# Fitting a minibinder to a glycine cleavage H protein

A phenylalanine sits in a loop of the target, offering its aromatic ring among valines, lysines and glutamates. The target is the probable glycine cleavage system H protein from Candidatus Marsarchaeota, and the binder is a 93-residue design with three helices and a tail.

Target sequence: MTLVPQNLLYSKEHEWLRVDDSQKALCTVGITDYAQAKLGDIVVVELPKVGSRVEFMKPAANIESFKAVSEVYSPITGEVVEVNQKVVQDPGVVNRDPYGEGWLFKVRATKLEEETRLLLDANAYQKLIGEMS

Starting binder: GEEELSAVQLPLWLQVYEIAKEYGLSMDQRQELLAAALRQARYRHFEAQGGPANEEARREYEREERFAREFQANQRERDERYLRRERGEEPIR

In silico complex, binder last:
Amino acid sequence: MTLVPQNLLYSKEHEWLRVDDSQKALCTVGITDYAQAKLGDIVVVELPKVGSRVEFMKPAANIESFKAVSEVYSPITGEVVEVNQKVVQDPGVVNRDPYGEGWLFKVRATKLEEETRLLLDANAYQKLIGEMS
Amino acid sequence: GEEELSAVQLPLWLQVYEIAKEYGLSMDQRQELLAAALRQARYRHFEAQGGPANEEARREYEREERFAREFQANQRERDERYLRRERGEEPIR
């Protein structure tokens, strides 16, 4: 059974968003448990540069596994304020803990209220991946 | 089976990654190169196990080729959804 935390928002392309501080518009981004399972063992993660701009549902990071090369879309528009260097040094943490230690980058959102309304809650995302199975 | 295949695949993915960085390959080119290398590795492993004369090896090979095709199809659909969004032909939600 794939894990889908209730406190996150999700894109249709299997990225998650956590709103860490709505007043400062700070968010954390990663890939879902469903996505890491489909990719298999991740061996390379390439993250955006701190200070760069990411845009809603456009490529922001790259993940490589033994089986595939895949892009991670950003589920939020804004400025990258932090990247997870531990994931670069140990990509397997994305497989082991995709919602915790395996986070990818943090964004100061510029369209927080507008764009979070476009994302799926956990129930909607669970329904989506259930239909894909 | 899966443990042995994983061990064989490790050098190929690393070679693909290093070649891609050295020659500045695009993400699509990297995926194509990796897919081609993995197809070759699966076939050579199948041959080393006795090929068609080994029924278990044949079933494993066919299963892995099916999974690879299904994975590639899913990735293509994901890419097509992205491109349609870029052209304004697909809803964001």
């Amino acid at each position: 059974m794939t894990l889908v935390p209730q406190n996150l928002l999700y894109s249709k392309e299997h990225e998650w968003l956590r709103v860490d501080d709505s007043q400062k518009a700070l968010c954390t981004v990663g890939i879902t448990d469903y996505a890491q399972a489909k990719l298999g063992d991740i061996v390379v993660v390439e993250l955006p540069k701190v200070g760069s701009r990411v845009e809603f549902m456009k490529p922001a990071a790259n993940i490589e596994s033994f089986k595939a090369v895949s892009e991670v879309y950003s589920p939020i528009t804004g400025e990258v304020v932090e990247v997870n260097q531990k994931v670069v040094q140990d990509p397997g943490v994305v497989n082991r803990d995709p919602y915790g230690e395996g986070w990818l980058f943090k964004v100061r959102a510029t369209k927080l209220e507008e764009e979070t309304r476009l994302l799926l809650d956990a129930n909607a995302y669970q329904k989506l991946i259930g239909e894909m199975s | 089976g899966e443990e042995e295949l994983s061990a064989v695949q490790l050098p190929l993915w690393l070679q693909v990654y290093e070649i891609a960085k050295e020659y500045g390959l695009s993400m699509d080119q990297r995926q194509e190169l990796l897919a081609a290398a993995l197809r070759q590795a699966r076939y050579r492993h199948f041959e080393a196990q006795g090929g068609p004369a080994n029924e278990e090896a044949r079933r494993e090979y066919e299963r892995e080729e099916r999974f690879a095709r299904e994975f590639q199809a899913n990735q293509r659909e994901r890419d097509e959804r992205y491109l349609r969004r870029e052209r304004g032909e697909e809803p964001i939600r």

Every structure and outcome here reflects a computed picture of the interface, with nothing measured at the bench. Each round edits the best binder so far, called the parent sequence, and is judged against it. Only edits from a round that improves on the parent are carried forward.

## Packing along the helices

Round 1. What happens when the binder takes M27H/L38E/R93D?

Result: The variant is a poorer predicted binder. In the parent sequence, M27 rests against target N62 and V69, L38 against target K67, and R93 against target L118. The variant cannot be placed reliably, so its contacts are unknown, though making greasy side chains polar may cost packing.

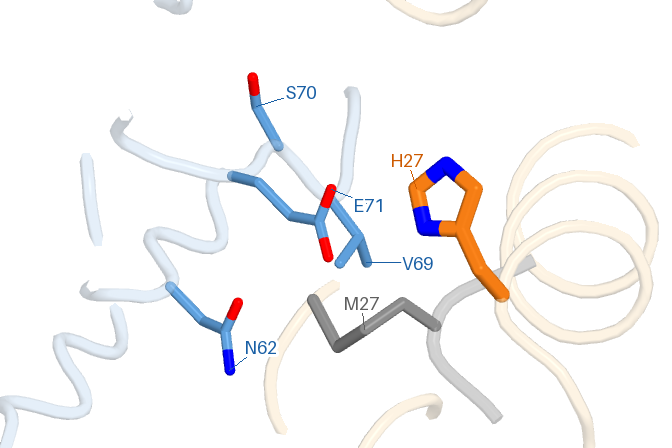
M27H is overlaid on the parent's pose near target N62, V69, S70 and E71, with the old side chain gray, the new one orange and target residues blue. Here and below, any dashes link polar atoms that lie close in one sampled model; only those that persist from model to model count as bonds in the text.

Round 2. How does Q9R/L10F/Y82W fare?

Result: These edits are predicted to diminish binding. Binder Q9 grazes target F66, binder L10 leans on that ring, and binder Y82 lies against target K58, P59 and Y73. Larger side chains may crowd these spots, but no dependable structure emerges to show it.

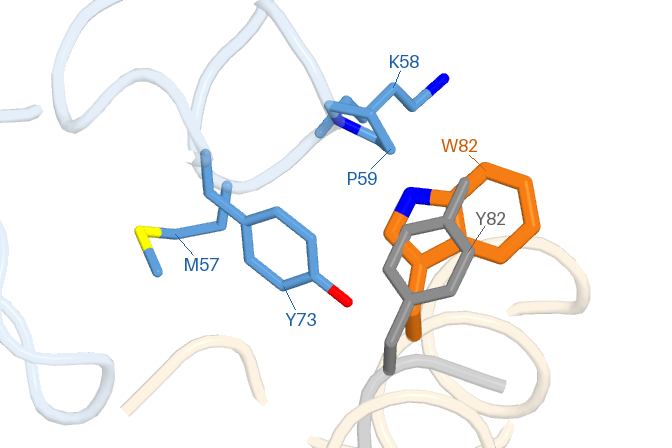
Y82W is shown with target M57, K58, P59 and Y73.

Round 3. What does a larger ring, F71W, do alone?

Result: Predicted binding diminishes. Binder F71 sits against the small target A68, and with tryptophan the binder's position becomes uncertain. The indole may fit this surface less well.

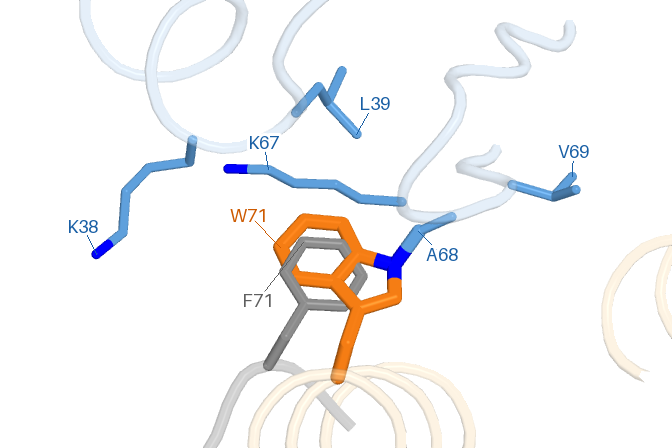
F71W appears beside target K38, L39, K67, A68 and V69.

## Helix 1 and the target's strands

Round 4. What should we expect from Y17R/L34I/R81N?

Result: This is a poorer predicted binder. Beforehand, binder Y17 skims target V44 and E64, binder L34 meets target K67 and A68, and binder R81 forms a salt bridge with target E13. The variant has no trustworthy placement, and this round cannot apportion the blame.

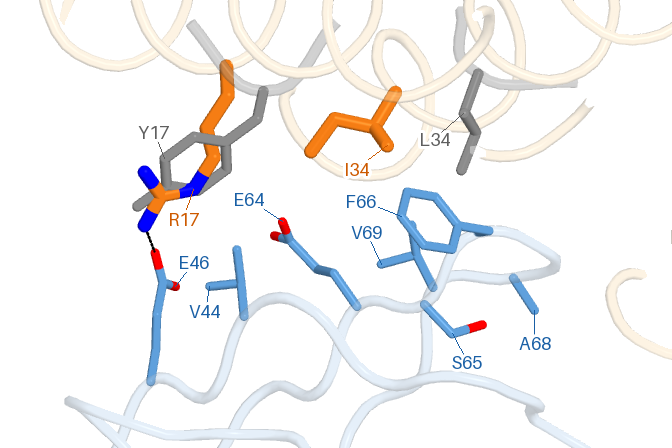
Y17R and L34I are drawn with target V44, E46, E64, F66, A68 and V69.

Round 5. And Y17R by itself?

Result: It is predicted to boost binding greatly, and it enters the parent sequence. Where tyrosine hardly reached, arginine lies along target V44 and E64 and forms salt bridges with target E46 and E64. Its long stem and positive tip appear to suit a valine flanked by acids. The setback in round 4 therefore points to L34I, R81N or both.

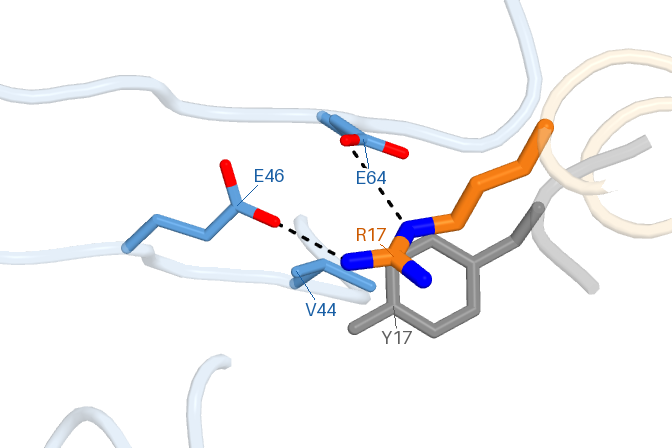
Y17R faces target V44, E46 and E64.

Round 6. Where does R17Y/M27H/L38W leave the design?

Result: It becomes a far poorer predicted binder, with no settled position on the target. Tyrosine cannot keep the salt bridges to target E46 and E64, which probably explains much of the loss. Changing binder M27, beside target V69, and binder L38, beside target K67, may add to it.

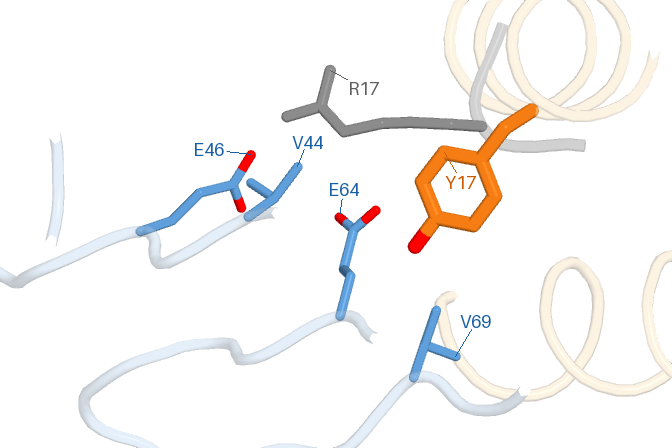
R17Y is overlaid on the parent's pose near target V44, E46, E64 and V69.

## Helix 3 and the tail

Round 7. What comes of E2A/F71A/I92Y?

Result: Predicted binding is essentially unchanged, so the parent stays. Binder Y92 keeps isoleucine's contacts with target F56 and L118, adds target K12 and M57, and hydrogen-bonds to the K12 backbone. Binder A71 largely withdraws from target K38 and A68, while position 2 has no steady partner either way. Gains and losses may cancel.

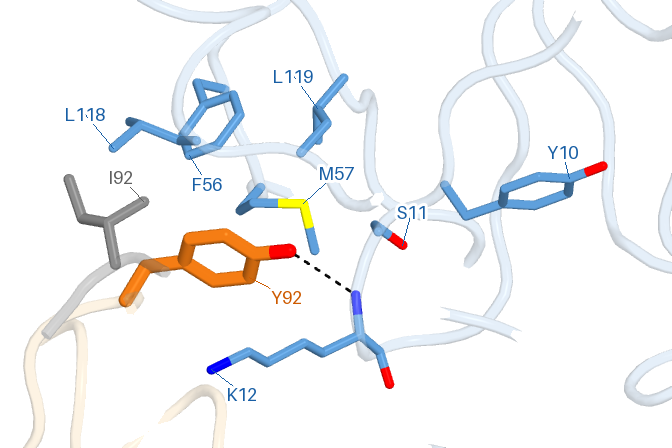
I92Y is shown among target K12, F56, M57 and L118.

Round 8. How does the design respond to R17A/R30F/R78K?

Result: Binding is predicted to diminish sharply. The replaced arginines all pair with acids: R17 with target E46 and E64, R30 with target E64, and R78 with target E13 and E15. Only the lysine retains a charge. Lost salt bridges are a likely cause, although the new complex cannot be modelled with confidence.

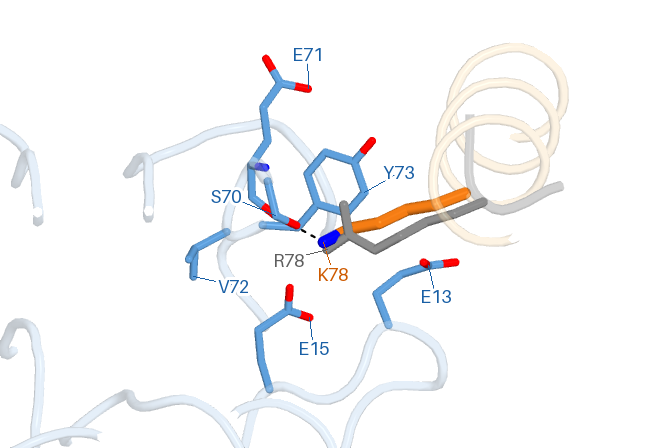
R78K appears with target E13, E15, E71 and Y73.

Round 9. What about F71M/R85L?

Result: The pair makes a much poorer predicted binder. Binder F71 touches target K38 and A68, while binder R85 pairs with target E13 and rests on target M57. The edits remove a ring and a charge, and without a reliable structure neither can be singled out.

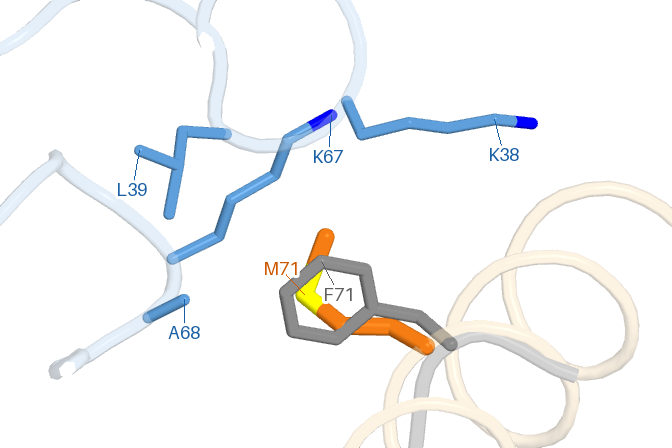
F71M is drawn beside target K38, L39, K67 and A68.

Round 10. What follows from F67E/N74F?

Result: The variant is a better predicted binder, and both edits are kept. Binder position 67 gives up its contact with target K67. Position 74, where asparagine had no steady partner, now sets a ring against target H14, Y34, K38 and M132. Covering this partly aromatic patch plausibly drives the gain, though the edits are not tested apart.

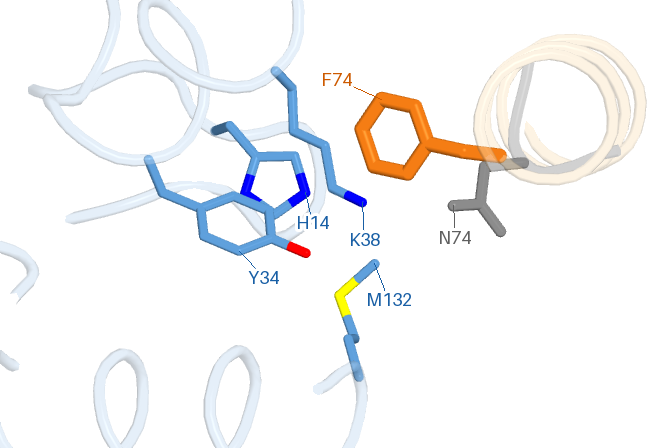
N74F is shown with target H14, Y34, K38 and M132.

Round 11. How does R30K/F71R/Y82H compare?

Result: It is predicted to diminish binding greatly. Binder K30 preserves the salt bridge to target E64. Binder R71, however, loses the ring's packing against target K38 and L39 and brings positive charge near target K67, while binder H82 keeps target Y73 but loses P59. Repulsion and thinner packing may both contribute.

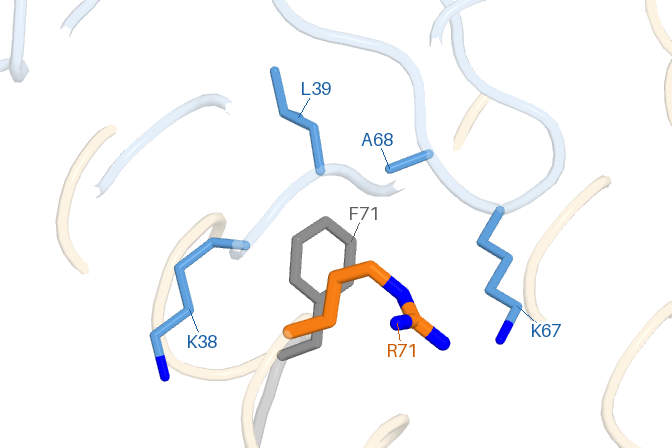
F71R appears near target K38, L39, K67 and A68.

Round 12. What is the effect of Q75M/R93N?

Result: Predicted binding holds about level, and neither edit is kept. Binder position 75 goes from brushing target A68 and V69 to resting on target S70. Binder N93 sheds both arginine's packing against target K12 and its like-charge encounter there. These seem to be minor trades.

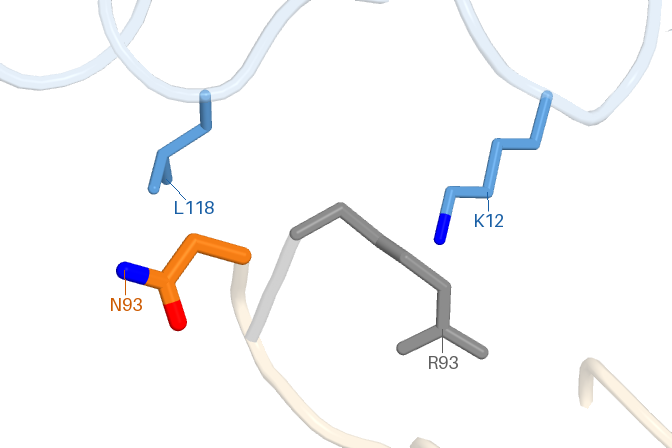
R93N is drawn with target K12 and L118.

Round 13. What does R78I do alone?

Result: It yields a far poorer predicted binder. Binder R78 forms salt bridges with target E13 and E15, hydrogen-bonds to the target backbone at E13 and E71, and lies against target Y73. Isoleucine merely grazes target E13. This site appears to need arginine's reach, charge and hydrogen-bond donors, which a short hydrocarbon cannot supply.

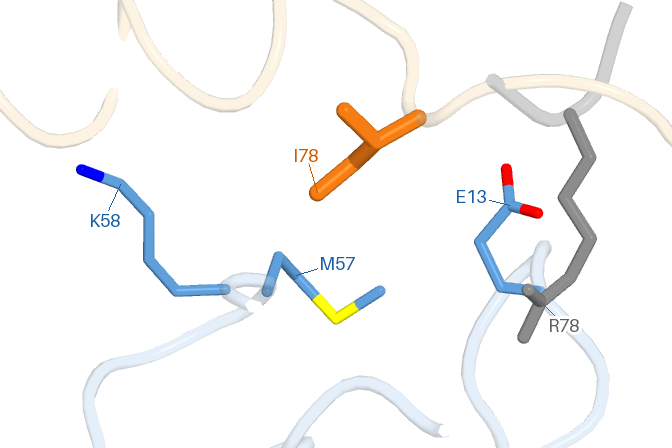
R78I is shown near target E13, M57 and K58, with the old binder overlaid on the new pose.

## The target's F66 loop and the charged rim

Round 14. How does W13I/D79R/I92Y turn out?

Result: The combination is predicted to boost binding and becomes the parent sequence. Binder I13 keeps tryptophan's contacts with target V43 and F66, exchanging target V44 for E64. Binder R79 replaces a barely engaged acid and forms a salt bridge with target E71. Binder Y92 again spreads across target K12, F56, M57 and L118. Each could help, although I92Y also belonged to the neutral round 7.

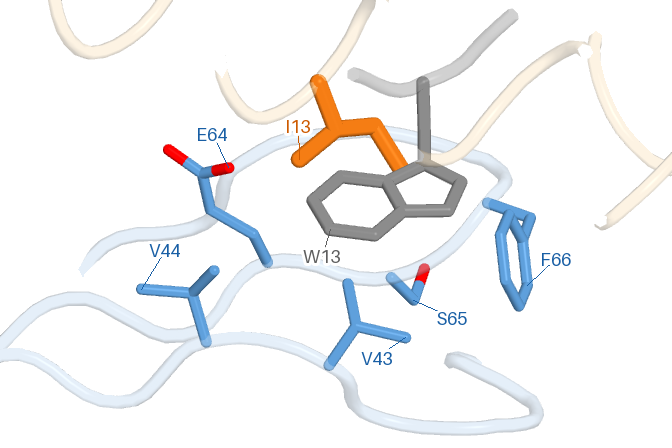
W13I faces target V43, V44, E64, S65 and F66.

Round 15. What happens with S6K?

Result: Predicted binding stays about the same, and so does the parent. Lysine keeps serine's contact with target F66 and adds a salt bridge to target D41. An ion pair at the edge may barely repay the cost of displacing water and restraining a flexible side chain.

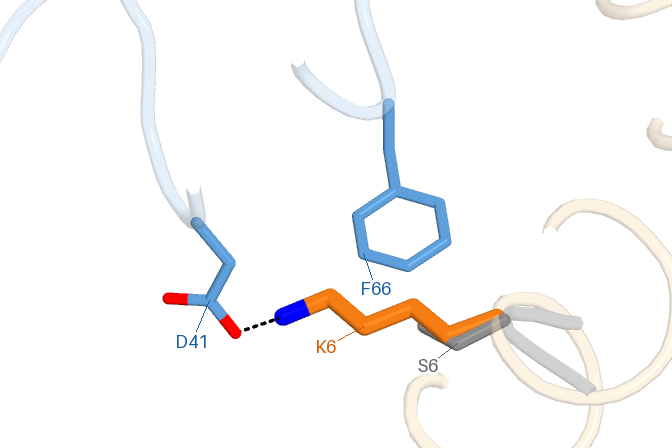
S6K appears beside target D41 and F66.

Round 16. And the combination S6K/R42M/F71A?

Result: This is a better predicted binder, and all three edits carry forward. Binder K6 again pairs with target D41, R42M removes a faint touch on target F66, and binder A71 keeps only target K67 of the ring's partners. Elsewhere, binder E64 gains a salt bridge to target K67, and binder F74 reaches target A35. Since S6K alone was neutral, the gain probably involves the other edits, perhaps by letting helix 3 settle differently.

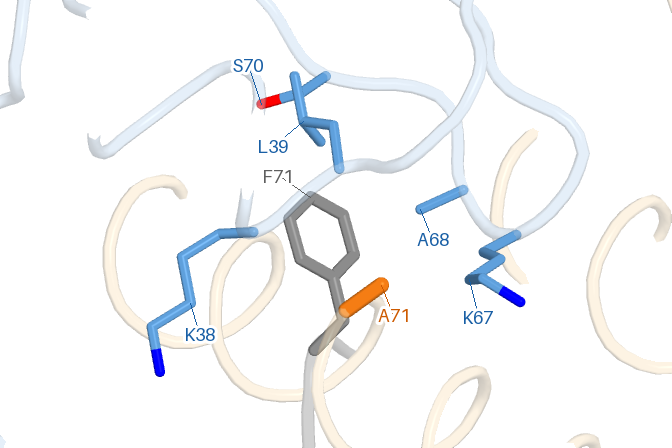
F71A is drawn with target K38, L39, K67, A68 and S70.

Round 17. What do we get from E64P/R79G?

Result: Binding is predicted to diminish. Binder position 64 loses its salt bridge to target K67, position 79 loses its bridge to target E71, and binder F74 shifts off target A35 and L39. Proline and glycine also tend to destabilize helices, so charge and shape may both matter.

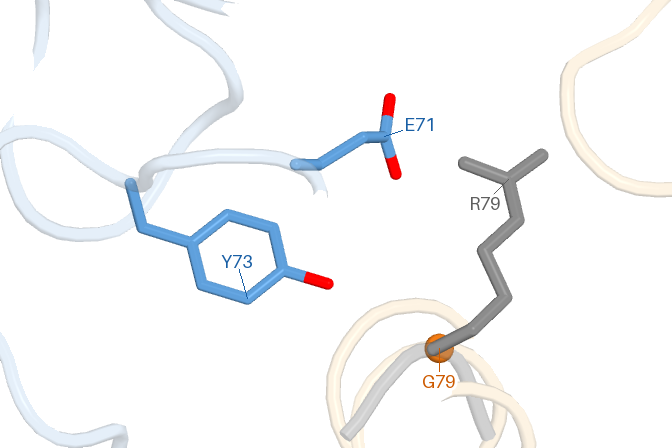
R79G is shown near target E71 and Y73.

Round 18. How does I13R/R17H/R81N fare?

Result: The variant is a poorer predicted binder. Binder R13 still touches target V43 and F66, adding a salt bridge to target E64 and a hydrogen bond to the target S65 backbone. But binder H17 trades the bridge to target E46 for a hydrogen bond to target E64, and binder N81 reduces the bridge to target E13 to a hydrogen bond. The lost ion pairs may outweigh the additions.

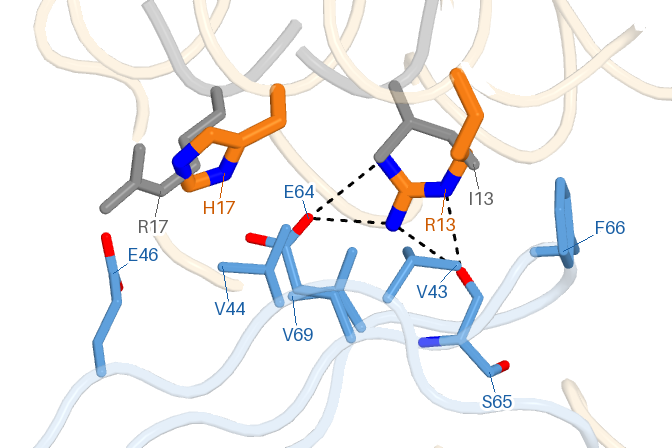
I13R and R17H appear with target V43, V44, E46, E64, S65 and F66.

## The interface as a whole

The best design comes from round 16 and carries S6K/W13I/Y17R/R42M/F67E/F71A/N74F/D79R/I92Y. It is a far better predicted binder than the start, with a confidently modelled interface.

Final binder: GEEELKAVQLPLILQVREIAKEYGLSMDQRQELLAAALRQAMYRHFEAQGGPANEEARREYEREEREAREAQAFQRERRERYLRRERGEEPYR

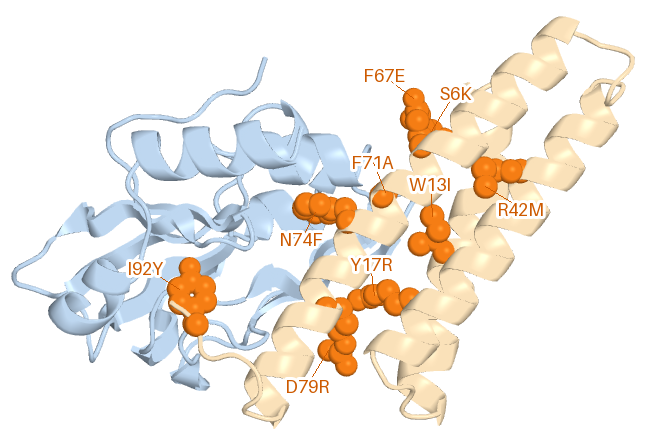
The final complex shows the target in pale blue and the binder in pale orange, with side chains that differ from the start as orange spheres.

What does this target want? Above all, the predictions favor long, positive side chains facing its glutamates. Single edits support binder R17, beside target V44 and E46, and binder R78, at target E13 and E15. Binder R30, R79, R81 and R85 follow the same pattern, though their evidence comes from combined edits.

Around these charges, the favored designs place an aromatic ring at binder position 74 against target H14 and Y34, and a tyrosine at 92 across target F56, M57 and L118. They keep hydrophobic side chains at binder 10, 13, 27, 34 and 38, along target V43 and the stretch from F66 to V69, and retain binder Y82 against target P59 and Y73. Near target K67, the best design offers acids at binder 64 and 67 and a small alanine at 71.

The predictions argue against removing the central arginines or putting tryptophan at binder 71. With less certainty, they also disfavor positive charge at that position and proline or glycine in helix 3. An extra contact at the rim, even a salt bridge, does not by itself ensure a better predicted binder.